Interviewer: How does a nanobody grip a surface where greasy methionines and an exposed strand backbone lie among charged side chains? That is the problem at this site on the ATP-dependent RNA helicase HrpB C-terminal domain-containing protein from Terriglobia.

The target sequence: MTPGRRSQRGSGFPEIAPERLRLPGGRQVRVHYERDQPPWIASRLQDFFGMRETPAVARGAVPLVVRLLAPNQRPMQMTSDLAGFWQRLYPQVRKELARRYPKHVWPERP

The starting nanobody: QVQLVETGGGLVQPGGSLRLSCTASGFSLRLFMVTWYRQAPGKQRELVAVINSLGSETNYTDSVRGRFTISRDNTKNMVYLQMNSLKPEDTAVYYCNVMDDRSWGQGTQVTVSS

The two are predicted to dock like this:
């Protein structure tokens, strides 16, 4: 068994362990698979507008940790509960973002 | 450039407590995650604790879970690390950071010794 013997199932099958994910605005981000921590992605908060639920790999079995970045690329939030972030935290984070980054658009209902 | 300042270290006996503080002058921490790291002599810097921008979510490395508490007071532009039940293996220089490779402060020495 030539191809399947050398490759791990997860590493050779993008639908289980994809190397990149597409965010709602079309941007693709790299999925980081590191030993001893859950897989994770990072992008600016606005790149996640329109994404209601935490993305997952392994056909939904393994939720990603999402690192939400400010426009200056510094992390503001690291969560595996993106829906909870939109509901509970984003309203206050939005006020701070609008104050610090007034030239950016921060919708009330992303 | 962000300049973070760590304070509150000292010499303490095993089982004792210390509270470390982290602030930044001229820079608001409100939007940003803050992480505490530590570095013992001859070892690599290791993650200790992390807190999100609003203080609603925290995480810890396993060796300190249940003993250390990270918190923040955004009205004072401060992040804290409350260290309880200190052990000799907690001896290190402790640093805070906004997960930014641009600068590290001097850190604050914590020494746990009888």
């Amino acid at each position: 068994m030539t191809p399947g013997r050398r490759s791990q199932r997860g590493s050779g099958f993008p639908e289980i362990a994809p190397e990149r994910l597409r965010l709602p605005g079309g941007r693709q981000v790299r999925v980081h698979y590191e030993r001893d921590q859950p897989p994770w992605i990072a992008s600016r908060l606005q790149d996640f507008f329109g994404m209601r639920e935490t993305p997952a790999v392994a056909r939904g079995a393994v939720p990603l940790v999402v690192r939400l970045l400010a426009p200056n690329q510094r992390p503001m939030q690291m969560t595996s509960d993106l829906a909870g972030f939109w509901q509970r935290l984003y309203p206050q984070v939005r006020k701070e973002l609008a104050r610090r980054y007034p030239k950016h658009v921060w919708p009330e209902r992303p | 450039q962000v300049q973070l300042v760590e304070t509150g270290g000292g010499l303490v006996q095993p089982g004792g407590s210390l509270r470390l503080s982290c602030t930044a002058s001229g820079f608001s921490l409100r939007l940003f995650m803050v992480t505490w790291y530590r570095q013992a002599p001859g070892k690599q810097r290791e993650l200790v604790a992390v807190i999100n921008s609003l203080g609603s979510e925290t995480n810890y490395t396993d060796s300190v879970r249940g003993r250390f508490t990270i918190s923040r007071d955004n009205t004072k532009n401060m992040v804290y690390l409350q260290m309880n039940s200190l052990k000799p293996e907690d001896t290190a220089v402790y640093y805070c950071n906004v997960m930014d490779d641009r600068s590290w402060g001097q850190g604050t020495q914590v020494t746990v010794s009888s």

Designer: Every structure here, and every rise, fall or standstill in affinity, is a computational estimate rather than a measurement. Numbering runs sequentially along each chain, without an antibody scheme.

Interviewer: The starting design is the incumbent. What does M33E in its CDR1 do?

Designer: The incumbent has no reliable docking position, so M33 has no assignable partners. Predicted affinity decreases. The candidate cannot be placed either, leaving the cause unclear.

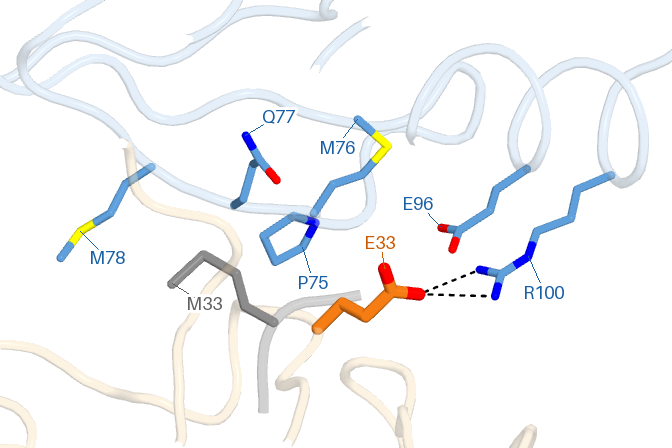
M33E near target P75, M76, Q77 and M78, with the old side chain gray, the new one orange and target residues blue. In every panel, a dashed line is a polar contact in that particular model; the text follows the consensus of the predictions, so the two can differ.

Interviewer: And E57P, in CDR2?

Designer: E57's partners are equally unknown. The substitution is expected to reduce affinity, and the complex remains too uncertain to say why.

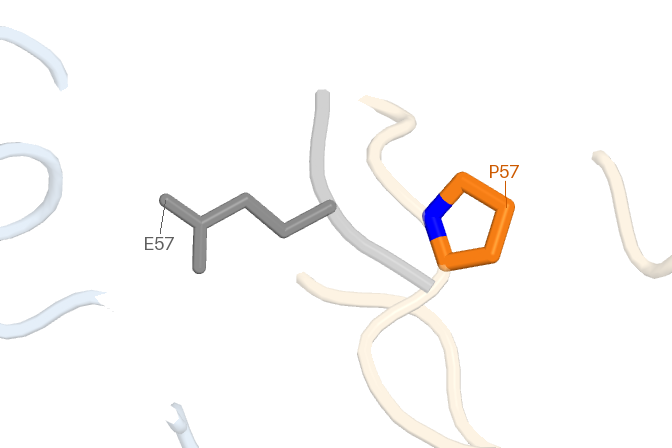
E57P, with the old binder overlaid on the new pose and no target residue near enough to draw.

Interviewer: What about an uncharged side chain at 33, M33Q?

Designer: Against the same unplaced methionine, predicted affinity falls. There is still no dependable geometry to interpret.

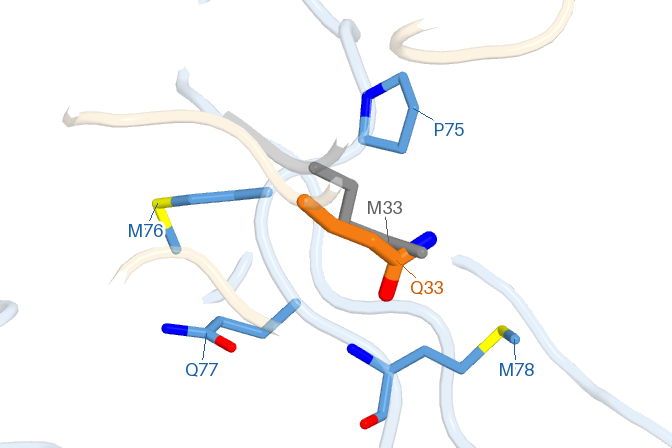
M33Q beside target P75, M76, Q77 and M78.

Interviewer: How does V98Q in CDR3 fare?

Designer: V98 has no trustworthy contacts to begin with. Predicted affinity increases greatly, and this candidate becomes the incumbent. A credible complex emerges, with Q98 against target R74. A polar amide may suit that charged loop residue better than valine does.

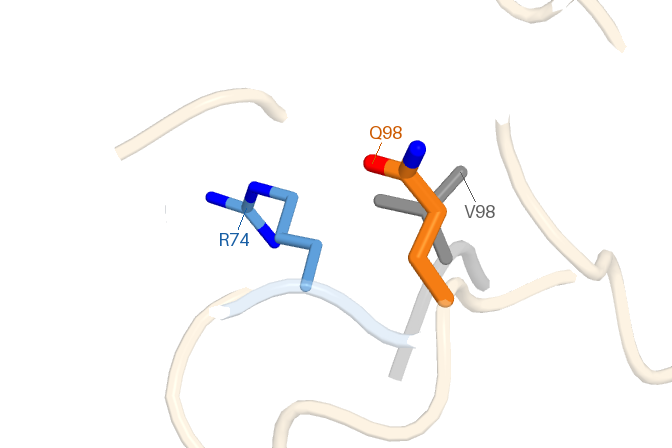
V98Q beside target R74.

Interviewer: With Q98 in place, what does M33E do?

Designer: M33 now lies along target P75, M76, Q77 and M78, with a backbone-to-backbone hydrogen bond to P75. Glutamate is expected to reduce affinity sharply. The docking becomes uncertain again, perhaps because this largely nonpolar patch accommodates a charge poorly.

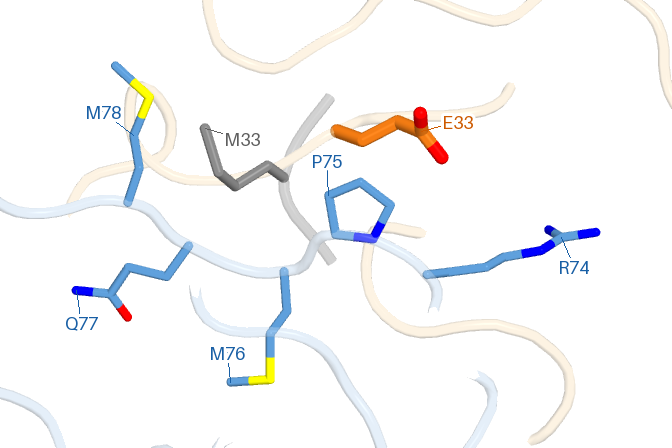
M33E with target residues R74 through M78.

Interviewer: What about S56G in CDR2?

Designer: S56 only grazes target L89. The substitution is expected to enhance affinity and is carried forward. G56 has no lasting partner, but binder L31 meets target M76, binder V50 meets target M78, and binder N52 hydrogen-bonds to M78's backbone. Meanwhile L31 leaves target E96 and R100, and binder L54 leaves L89. Glycine may let CDR2 settle against the strand.

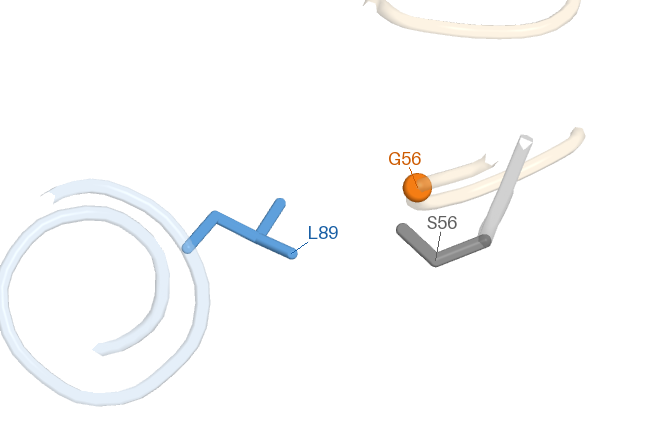
S56G near target L89.

Interviewer: Suppose position 98 reverts, with Q98V?

Designer: In this incumbent, Q98 just brushes target R74 and P75. Predicted affinity decreases, so glutamine stays. Valine does rest against R74, and binder M99 shifts from target M78 to P75. Binder S53 gains a backbone hydrogen bond to target Q77, while binder F32 and V50 lose target M76 and M78, respectively. The cost may lie in that rearrangement.

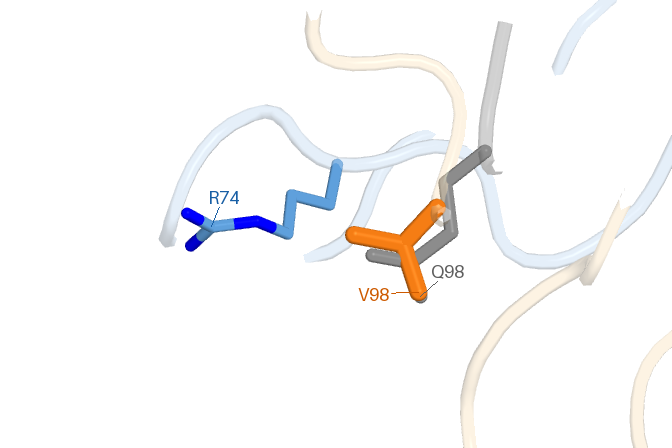
Q98V beside target R74.

Interviewer: What happens with S53P in CDR2?

Designer: S53 sits against target M76, pairs with it backbone to backbone, and hydrogen-bonds to target Q77. There is a large decrease in predicted affinity. Proline still touches M76 but makes neither bond, probably because it lacks both a backbone NH and a hydroxyl.

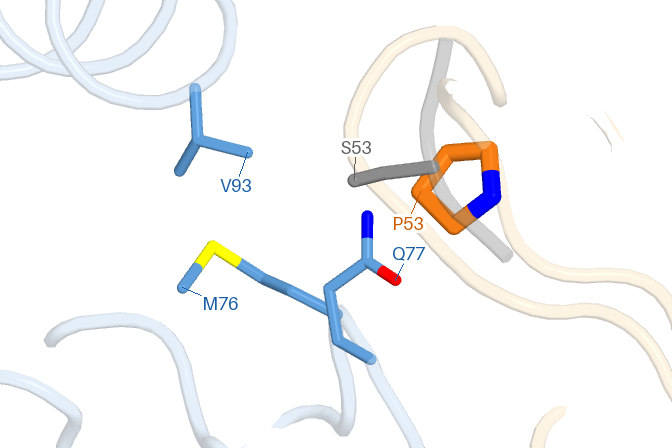
S53P among target M76, Q77 and V93.

Interviewer: And F27Y in CDR1?

Designer: F27 leans on target R74. Predicted affinity is essentially unchanged, and the incumbent stands. Tyrosine skims target N72, R74 and R100. Binder L31 gains R100 while binder F32 loses target M76, possibly an even trade.

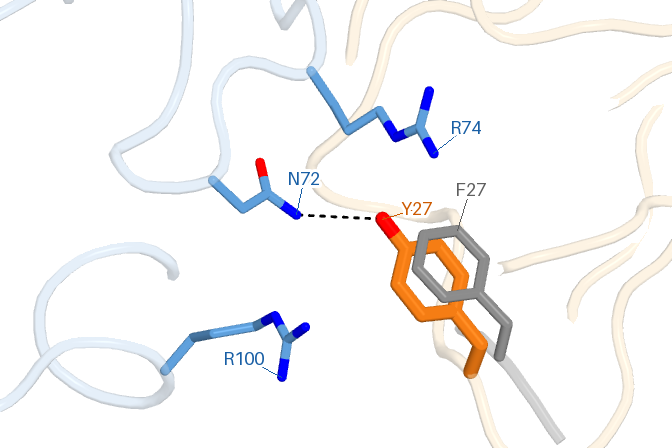
F27Y with target N72, R74 and R100.

Interviewer: What does N52F do in CDR2?

Designer: N52 rests against target Q77 and hydrogen-bonds to both Q77 and the backbone of target M78. This substitution is expected to reduce affinity greatly. Phenylalanine touches both residues but bonds to neither, and binder S53's bond to Q77 also disappears. Nonpolar contact apparently cannot replace that polar network.

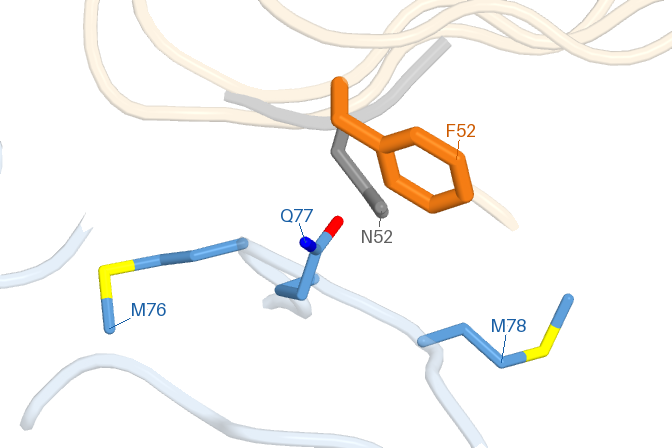
N52F beside target M76, Q77 and M78.

Interviewer: How about F32L in CDR1?

Designer: F32 nestles among target A70, N72, R74 and M76. With leucine, predicted affinity drops. Only the R74 contact survives, suggesting that it takes the broad ring to span the loop and strand.

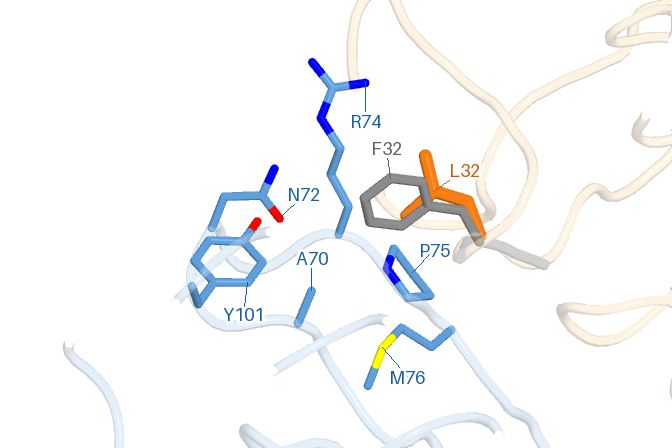
F32L with target A70, N72, R74, P75, M76 and Y101.

Interviewer: What comes of S53G?

Designer: Serine, again, touches target M76 and bonds to its backbone and to target Q77. Predicted affinity increases, making this candidate the incumbent. Glycine keeps the M76 backbone pairing and bonds to Q77 through its own backbone, although binder R30 loses its packing against target E96. Unlike proline, glycine retains the NH, and its flexibility may ease the approach to the strand.

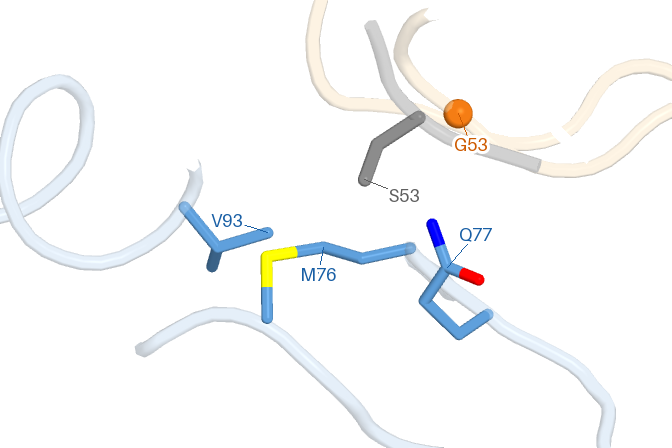
S53G among target M76, Q77 and V93.

Interviewer: And L31F in CDR1?

Designer: L31 lies against V93, E96 and L97 on the target's helix. Predicted affinity falls steeply. Phenylalanine keeps those neighbours and adds target M76 and R100, but binder V2 loses target R74, and binder G53 loses its bond to target Q77. The bulkier ring may push the rest of the interface out of position.

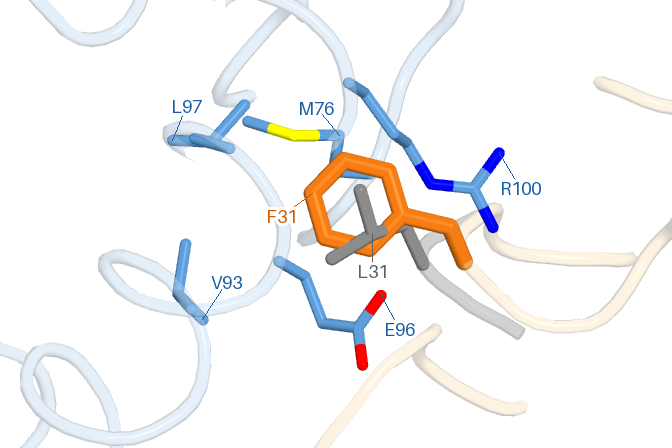
L31F with target M76, V93, E96, L97 and R100.

Interviewer: What about N52R?

Designer: N52 still bonds to target Q77 and the M78 backbone. Arginine is expected to reduce affinity substantially. It keeps the M78 bond and touches Q77, but neither it nor binder G53 bonds to Q77 any longer. Binder L54 gains a backbone bond to Q77, and binder D100 forms a salt bridge with target R67. These apparently cannot make up for the fit of the short amide.

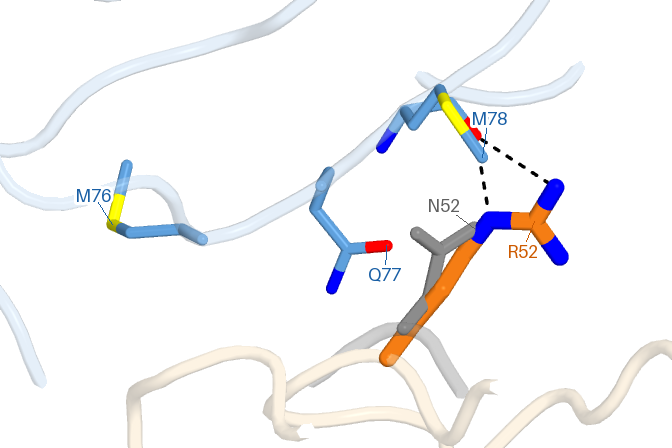
N52R beside target M76, Q77 and M78.

Interviewer: With both glycines present, how does M33E fare?

Designer: M33 still covers target P75 through M78 and pairs with the P75 backbone. Predicted affinity decreases sharply. Glutamate keeps the bond and contact with P75 but loses M76, Q77 and M78, which suggests that methionine's long, nonpolar side chain matters beyond the backbone pairing.

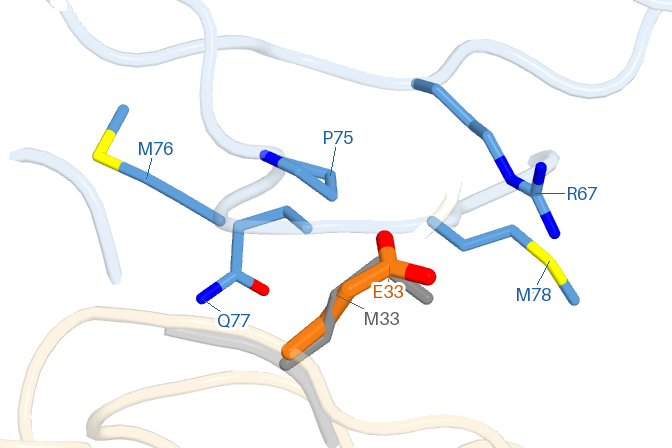
M33E with target R67 and P75 through M78.

Interviewer: And L31I?

Designer: Leucine's partners remain target V93, E96 and L97. Predicted affinity holds about level, so the incumbent stays. Isoleucine exchanges V93 for target M76, and binder Q1 gains a hydrogen bond to target R74. Matching leucine's size probably lets it fit where phenylalanine crowds.

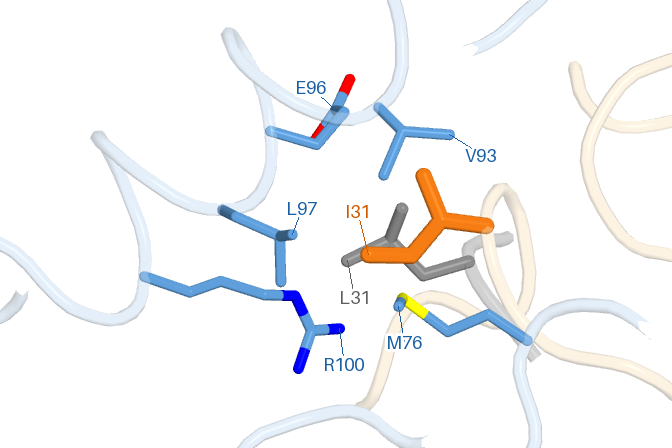
L31I with target M76, V93, E96, L97 and R100.

Interviewer: Which design is best overall?

Designer: The one carrying V98Q, S56G and S53G. Its predicted affinity is far above that of the start, and its interface is modelled with confidence.

Its sequence: QVQLVETGGGLVQPGGSLRLSCTASGFSLRLFMVTWYRQAPGKQRELVAVINGLGGETNYTDSVRGRFTISRDNTKNMVYLQMNSLKPEDTAVYYCNQMDDRSWGQGTQVTVSS

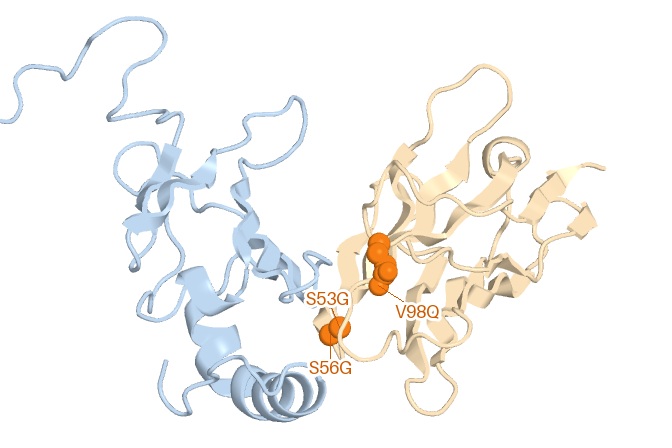
The whole final complex, with the target pale blue, the binder pale orange and side chains that differ from the start as orange spheres.

Interviewer: So what does this target want from a binder?

Designer: The predictions favor a close fit along target P75 through M78. On the binder, that means methionine at 33 to cover the stretch, asparagine at 52 to bond with Q77 and M78, and glycine at 53 for backbone pairing. Glycine at 56 seems to help indirectly.

On either side, they favor binder F32's aromatic ring against the target's loop and a medium-sized aliphatic residue at 31 against its helix. Glutamine is preferred to valine at 98, and in the final model it hydrogen-bonds to target R74. That model also has a salt bridge from binder R30 to target E96, though no candidate tests it directly.

The predictions argue against glutamate or glutamine at 33, proline at 53, bulky replacements at 31 or 52, and giving up the ring at 32.